# Mutating an antibody Fv against a helix-turn-helix protein

The target was a helix-turn-helix protein from Eubacteriales.

Target sequence: MKETARGGYGIVYREIMRNPDIPPESKAIYAYLCSFAGNGDTCYPRVETMQKELCMGKQRFNKYMSILIDSGVVVREREKVGNLAGHNVYKITHRADFS

The site spanned helices, strands and loops, with a mix of acidic, basic and uncharged side chains.

Starting Fv: VH: QVQLQQSGAELVRPGTSVKMSCKAAGYSLVNLEIGWIKQRPGHGLEWIGDILFYNLKTNYNEKFKVKATLTADTSSVTAYMQLSSLTSEDSAIYYCTRLSEGMAKYWGQGTLVTVSA VL: DIVMTQSPSSLAMSVGQKVTLSCKSSQSLYYSGNNNDYLAWYQQKPGQSPKMLVYFADNRNSGVPDRFIGSGSGTDFTLTISSVQAEDLADYFCQQALQLPLTFGAGTKLELK

Modelled complex:
């Protein structure tokens, strides 16, 4: 799904964008997620689409997404389906905790 | 860096229980997942289970489900593992780890448990 | 349970040599939801805790020297040390994180020649 300039938008929090411990690439992913989620909701494109649209390869995306997760800006919803250990459901808290 | 500080070595008798701790610092409680891993000389590494601080939900390896009990105290940011009905097979180093996507990103220094017959 | 098989079990090396360690899984570790292989590599030096070198098969963890290179996909993975240093003497473990229970390989021991 692609929003035009007349359509979708999201809210990014200044505190995240001003945080010097969050690198530019992580801020770009954060803003991207915000633009699809509105105010903290959960409907995102597939990861391949996000990587393509953010112009980030798999390794770069993984690195900078993990910074958002480790900081708590993005919360991984832990749902085990059958035996699967991993999952892709993420929610945005708009808070970074580095202490 | 995240620091995981584990409790000290234990010398215990068969049939007793032991409870060890893992104090975490550095990251948001919301995504803090602590896993426990057993290492015996010559037997490699075995995942025992994990606990997520945000809702205290646990996952256990079926091999350890009766042996191990995982808990956490969110106010002190400390995870605990209790091992019950100890036998010589429980003699090992037990690590706590901070899991990210099921991969152990940070490791505690380990707690040595020796079960002496 | 996904079985992780590492080879060789031990390997003697000289400083400066290129070393390749093998890890094979009994099932594919690929997850289509994020296009990653759920495979990690750990280094454990004598008397120390393990430390993660590589995640998602080929992502080097922060602070890990460039000489450590993870590669592979599906069921076949390698960790390459391009120019071995004396401090690389350790046990190396692979681990899958796709399915519970999480499982580890038996390890490869790197020794000084």
């Amino acid at each position: 799904m692609k929003e035009t300039a007349r359509g979708g938008y999201g809210i990014v929090y200044r505190e995240i964008m001003r945080n010097p411990d969050i690198p530019p690439e992580s801020k770009a992913i954060y803003a991207y997620l915000c633009s699809f989620a509105g105010n903290g909701d959960t409907c995102y494109p597939r990861v391949e689409t996000m990587q393509k649209e953010l112009c980030m390869g798999k390794q770069r995306f993984n690195k900078y997404m993990s910074i958002l997760i480790d900081s708590g800006v993005v919360v991984r919803e832990r749902e085990k389906v059958g035996n699967l250990a991993g999952h892709n459901v993420y929610k945005i808290t708009h808070r970074a905790d580095f202490s | 860096q995240v620091q995981l500080q584990q409790s000290g070595a234990e010398l215990v008798r068969p049939g007793t229980s032991v409870k060890m701790s893992c104090k975490a610092a550095g990251y948001s409680l919301v995504n803090l997942e602590i896993g426990w891993i057993k290492q015996r000389p010559g037997h490699g590494l075995e995942w025992i289970g994990d606990i997520l601080f945000y809702n205290l939900k646990t996952n256990y390896n079926e091999k350890f489900k009766v042996k191990a009990t995982l808990t956490a105290d969110t106010s002190s940011v400390t995870a605990y593992m209790q091992l019950s009905s100890l036998t010589s097979e429980d003699s090992a180093i037990y690590y706590c780890t901070r899991l990210s996507e099921g991969m152990a990103k940070y490791w505690g220094q380990g707690t040595l448990v020796t079960v002496s017959a | 349970d996904i079985v992780m098989t590492q080879s060789p079990s031990s390997l003697a090396m000289s400083v400066g040599q290129k070393v390749t360690l093998s890890c094979k899984s009994s099932q594919s570790l690929y997850y289509s939801g994020n296009n990653n292989d759920y495979l990690a590599w750990y280094q454990q030096k004598p008397g120390q805790s393990p430390k993660m070198l590589v995640y998602f098969a080929d992502n080097r963890n922060s602070g890990v020297p460039d000489r450590f290179i993870g590669s592979g996909s599906g069921t076949d993975f390698t960790l390459t040390i391009s120019s071995v240093q004396a401090e690389d003497l350790a046990d190396y473990f692979c681990q899958q994180a796709l399915q519970l229970p999480l499982t580890f390989g038996a390890g490869t021991k790197l020794e000084l020649k």

All structures and outcomes here were computed, and none was tested experimentally. Numbering is sequential along each chain, and binder residues carry a VH or VL label. Each variant was compared with the parent, meaning the best design up to that point.

## 1. VL D58R

VL D58, in CDR-L2, formed a salt bridge with target K58 and hydrogen-bonded to and packed against target Q59. Arginine here was predicted to weaken binding greatly, and the parent was kept. The model could not place the variant reliably. Reversing the charge probably turned attraction to the lysine into repulsion.

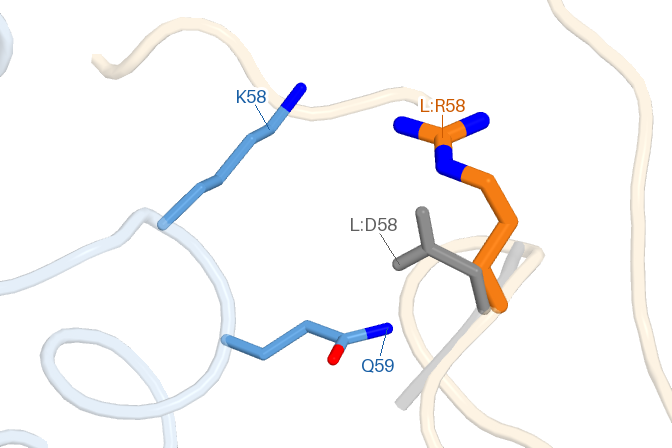
VL D58R near target K58 and Q59, with the old side chain gray, the new one orange and target residues blue. Here and below, any dashes link polar atoms that lie close in one sampled model; only those that persist from model to model count as bonds in the text.

## 2. VL Y31W and VL N59E

VL Y31, in CDR-L1, grazed target H87 and N88, while VL N59, in CDR-L2, hydrogen-bonded to target N62 and the Q59 backbone. The calculation strongly disfavored the pair, and both were dropped. No dependable complex emerged. Either the bulkier ring or the loss of the amide's hydrogen bond donor could have been responsible.

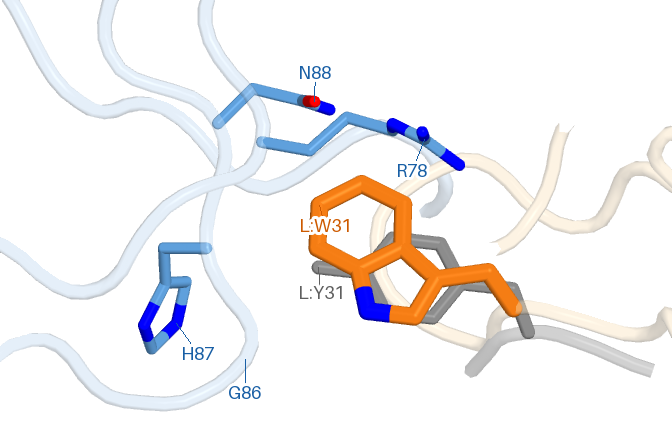
VL Y31W with target R78, G86, H87 and N88.

## 3. VH L29R and VL N34D

VH L29, in CDR-H1, had no consistent contact, and VL N34, in CDR-L1, rested against target V47. Together the mutations were predicted to boost binding, and this variant became the parent.

VL D34 formed a salt bridge with target R76, while VH R29 only brushed target D97. The Fv shifted, bringing VL Y31, Y38 and L98 onto target R78, which lost its salt bridge to VH E33. Better charge matching may have helped, but neither mutation could be credited alone.

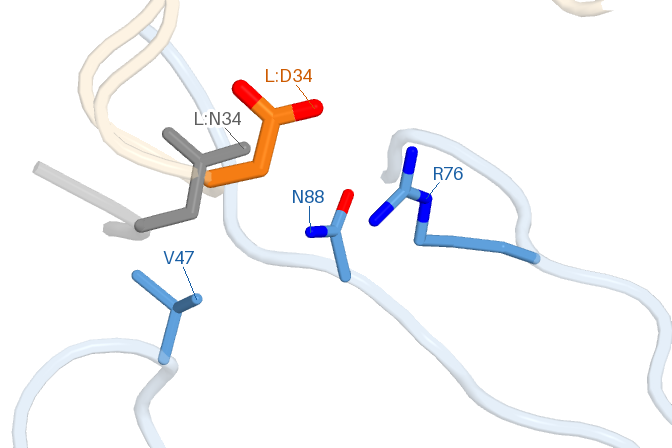
VL N34D with target V47, R76 and N88.

## 4. VH Y54D

VH Y54, in CDR-H2, made no lasting contact with the target. The predicted effect of aspartate was negative, so the parent stayed. The new side chain found no partner either, and VH S28 lost its backbone hydrogen bond to target D97, suggesting an indirect effect on CDR-H1.

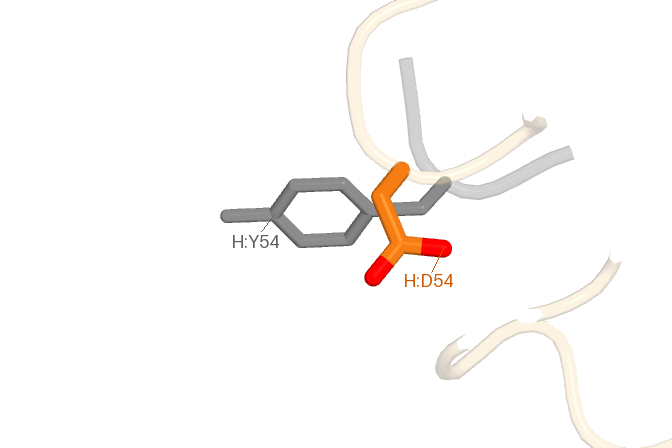
VH Y54D, with no target residue near enough to draw.

## 5. VL N36D

VL N36, in CDR-L1, hydrogen-bonded to target N62. Aspartate was expected to reduce affinity sharply and was not retained. It preserved that bond and added a salt bridge to target K58, but VH S100 lost its hydrogen bond to target D70. These contacts did not readily explain so large a drop.

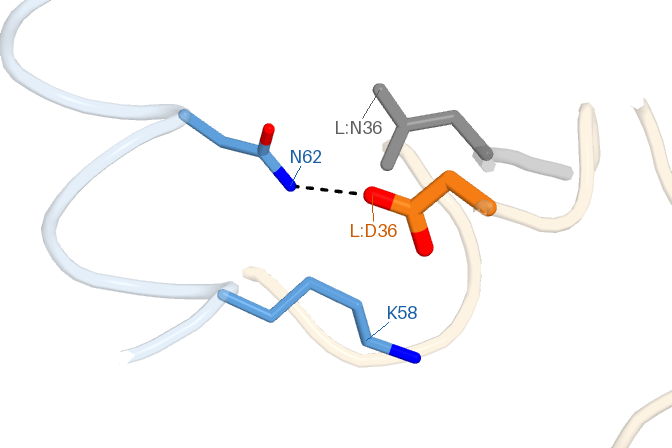
VL N36D beside target K58 and N62.

## 6. VH E101Y

VH E101, in CDR-H3, formed a salt bridge with target R76. Tyrosine was predicted to diminish binding, leaving the parent in place. The ring packed against target I69 and R76, but the Fv moved and lost contacts with target D70 and R78. Packing apparently could not replace the charge pair.

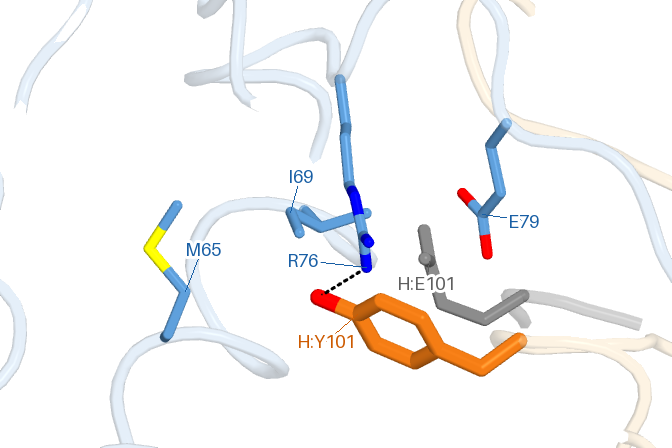
VH E101Y among target M65, I69, R76 and E79.

## 7. VH S28V and VL N36I

VH S28, in CDR-H1, held target D97 through hydrogen bonds and packing, and VL N36 hydrogen-bonded to target N62. Predicted binding was essentially unchanged, and neither mutation was kept. VH V28 packed on target F98 and VL I36 on target N62, so nonpolar contacts may have offset the lost polar ones.

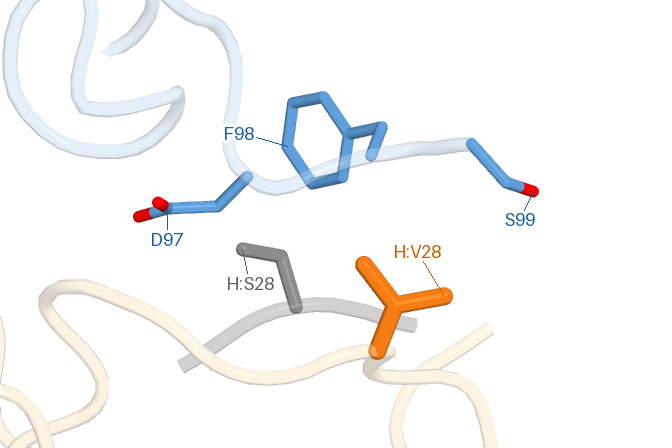
VH S28V near target D97, F98 and S99, with the old binder overlaid on the new pose.

## 8. VH L52N

VH L52, in CDR-H2, had no regular partner on the target. The calculation favored asparagine, and the variant became the new parent. VH N52 made no steady contact either, so the interface offered no explanation. A change in the loop's preferred shape was one possibility.

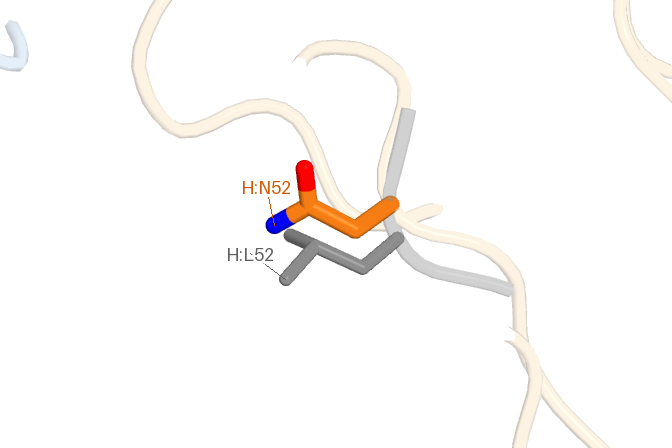
VH L52N, with no target residue within drawing range.

## 9. VL S32F

VL S32, in CDR-L1, lightly touched target A85 and G86. Phenylalanine was neutral in the calculation and was not adopted. It packed against target A85, but leaning on such a small loop residue presumably buried little surface.

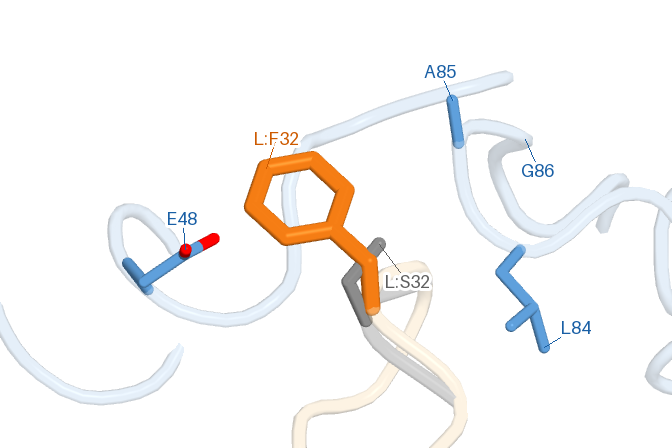
VL S32F with target E48, L84, A85 and G86.

## 10. VH Y54D

VH Y54 still lacked a stable contact in the parent, which now carried VH N52. Here aspartate was expected to enhance affinity, and it was carried forward.

VH D54 formed a salt bridge with target R95. CDR-H1 also gained contacts, with VH R29 making a backbone hydrogen bond to target D97 and VH V30 packing on target A96. The only sequence difference from variant 4 was VH L52N, which may have let the carboxylate reach the arginine.

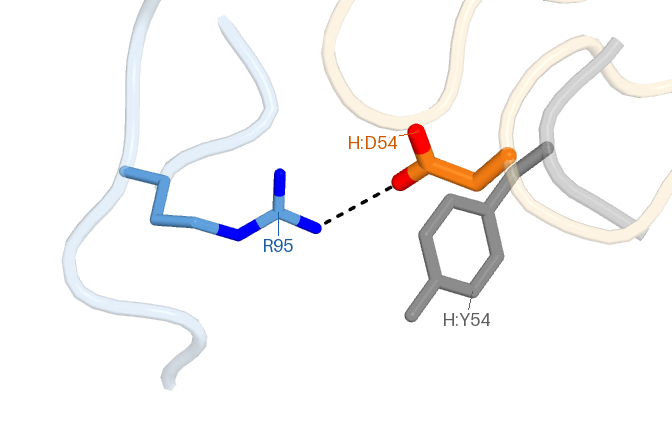
VH Y54D with target R95.

## 11. VH E101D and VL N36H

VH E101 paired with target R76 and packed on I69, while VL N36 hydrogen-bonded to target N62. The predicted effect was strongly negative, and the pair was discarded. The model settled on no reliable binding mode. Aspartate may have been too short to reach the arginine, or histidine may have fitted poorly, but the two could not be separated.

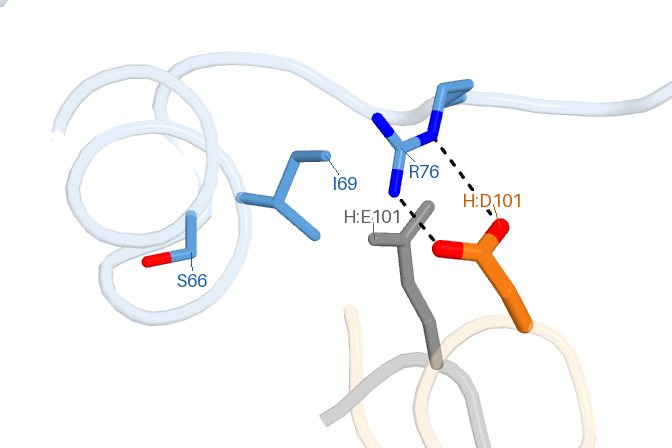
VH E101D with target S66, I69 and R76.

## 12. VH N31P and VL L98K

VH N31, in CDR-H1, skimmed target G72 and V75, and VL L98, in CDR-L3, hydrogen-bonded through its backbone to target R78. The calculation disfavored this combination, so the parent remained.

VH P31 packed on target G72 and V75, and VL K98 kept the backbone bond, but VH S28 lost its hold on target S71. Proline may have reshaped CDR-H1, or lysine may have been unwelcome near an arginine.

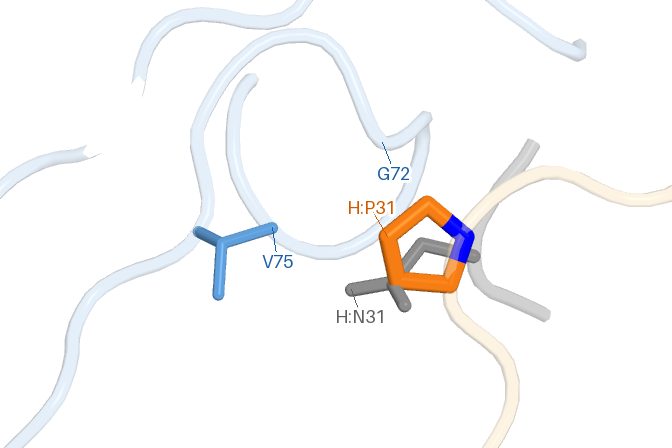
VH N31P beside target G72 and V75.

## 13. VL N59R

VL N59 packed on target Q59 and hydrogen-bonded to its backbone and to target N62. Arginine was predicted to diminish binding severely and was dropped. It merely packed against target N62, with both hydrogen bonds gone and the Fv displaced. As variant 2 had hinted, this spot seemed to suit a short, neutral amide.

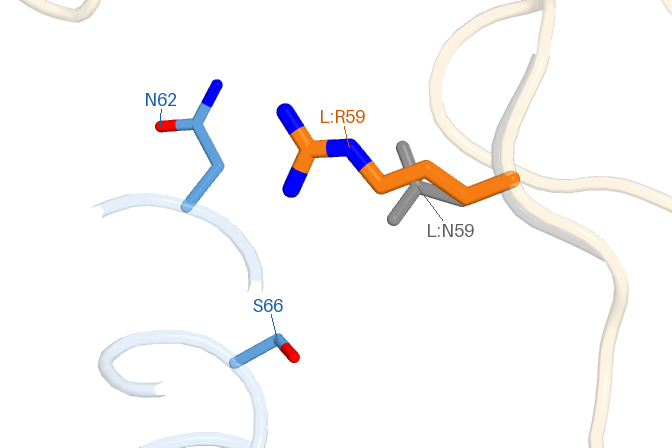
VL N59R near target N62 and S66, with the old binder overlaid on the new pose.

## 14. VL Y31Q

VL Y31 packed on target R78 and G86 and hydrogen-bonded to the target H87 backbone. Glutamine made little difference to predicted binding, and tyrosine stayed. VL Q31 still lay against target R78 and hydrogen-bonded to target N88, so an aromatic ring appeared unnecessary.

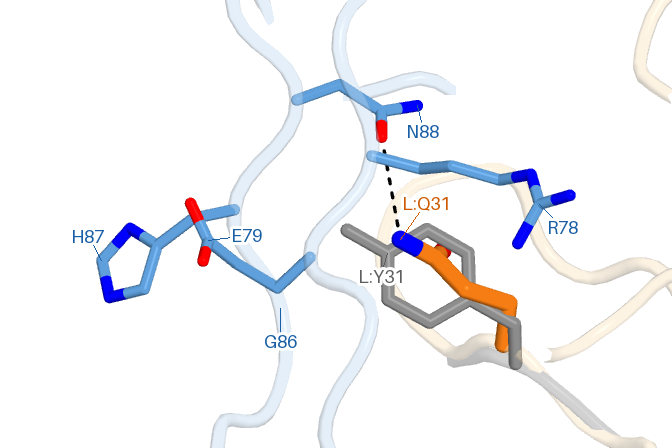
VL Y31Q with target R78, E79, G86, H87 and N88.

## 15. VH E101M

The parent's VH E101 lay against target I69 and formed its salt bridge with R76. Methionine was expected to reduce affinity considerably and was not kept. It packed on target S66 and I69 but left R76 without this partner. With tyrosine also disfavored, the carboxylate looked more important than nonpolar packing.

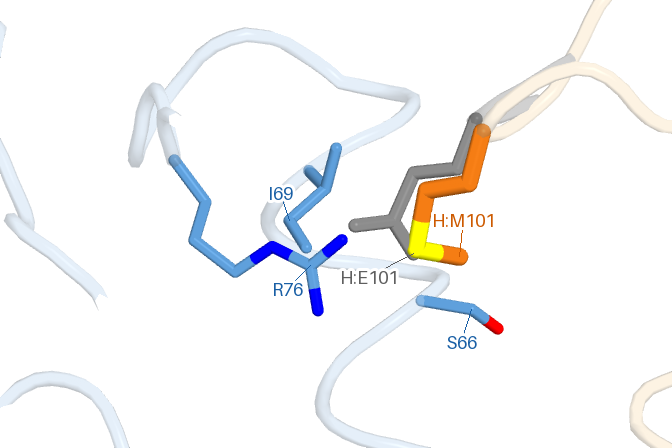
VH E101M among target S66, I69 and R76.

## 16. VH R29A

VH R29 engaged target D97 through a salt bridge, packing and a backbone hydrogen bond, and also hydrogen-bonded to the target S99 backbone. Alanine was predicted to weaken binding markedly, so arginine stayed. VH A29 made no lasting contact, and VH S28 came away from target S71. In this parent, the arginine evidently anchored CDR-H1 to the target's C-terminal end.

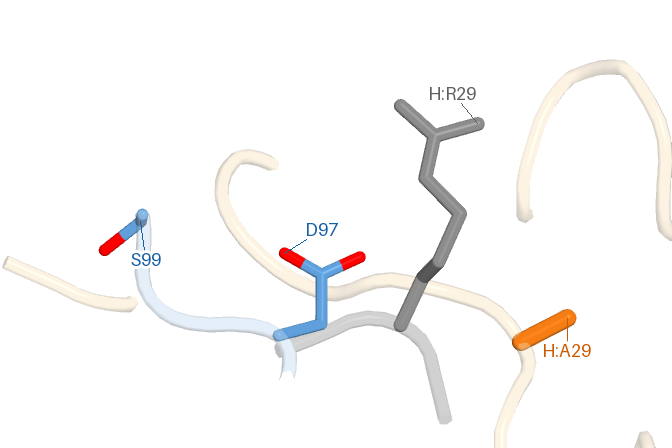
VH R29A with target D97 and S99.

## 17. VL Y38A

VL Y38, in CDR-L1, packed against target R78. Alanine left expected affinity about level, and the parent was retained. VL A38 hardly reached the arginine, but VL D34 gained a salt bridge to target R78 and a hydrogen bond to N88, which may have compensated.

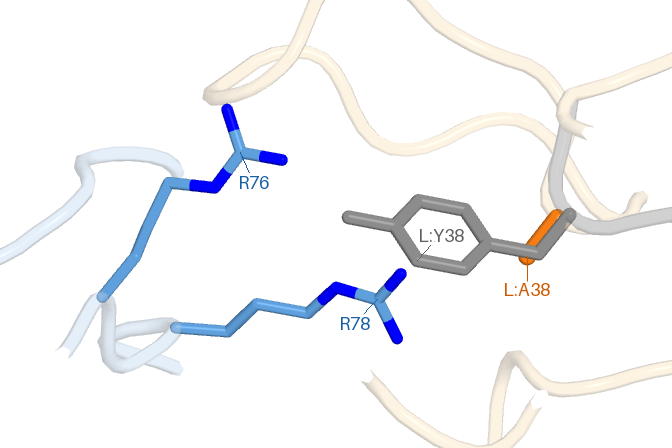
VL Y38A near target R76 and R78.

## What the predictions favored for this target

The best design was variant 10, carrying VH L29R, VH L52N, VH Y54D and VL N34D. Its interface was modelled confidently, and its predicted binding was far better than that of the starting Fv.

Final Fv: VH: QVQLQQSGAELVRPGTSVKMSCKAAGYSRVNLEIGWIKQRPGHGLEWIGDINFDNLKTNYNEKFKVKATLTADTSSVTAYMQLSSLTSEDSAIYYCTRLSEGMAKYWGQGTLVTVSA VL: DIVMTQSPSSLAMSVGQKVTLSCKSSQSLYYSGDNNDYLAWYQQKPGQSPKMLVYFADNRNSGVPDRFIGSGSGTDFTLTISSVQAEDLADYFCQQALQLPLTFGAGTKLELK

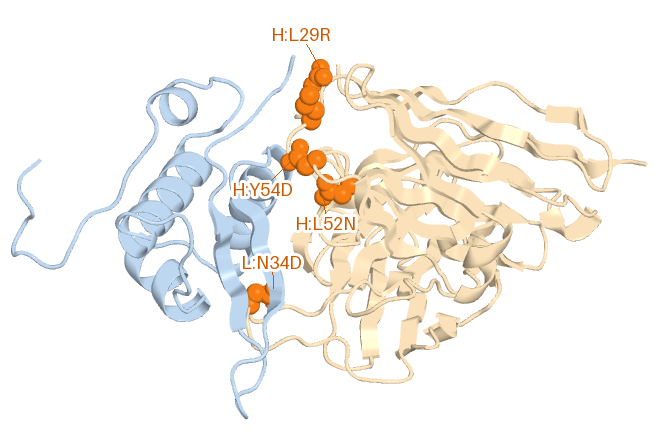
The final complex, with the target pale blue, the binder pale orange and side chains that differ from the start as orange spheres.

The predictions favored well-placed charge pairs on VH: arginine at 29 for target D97, glutamate at 101 for target R76, and aspartate at 54 for target R95, the last only alongside VH N52. VH R98, S100 and K105 also surrounded target D70, though none was mutated.

On VL, they favored the short polar pair D58 and N59 against the target helix bearing K58, Q59 and N62. VL D34 sat against target R76, but its own contribution was never isolated. Target R78 was held by backbone hydrogen bonds from VL A97 and L98 and by packing from VL Y31 and Y38, either of which could be replaced at little predicted cost.

The changes to avoid were arginine at VL 58 or 59, uncharged replacements for VH E101, and alanine in place of VH R29. Extra packing at VL 32 brought no predicted gain, and aspartate at VL 36 was strongly disfavored despite its new salt bridge, so an added contact counted only as part of the whole modelled interface.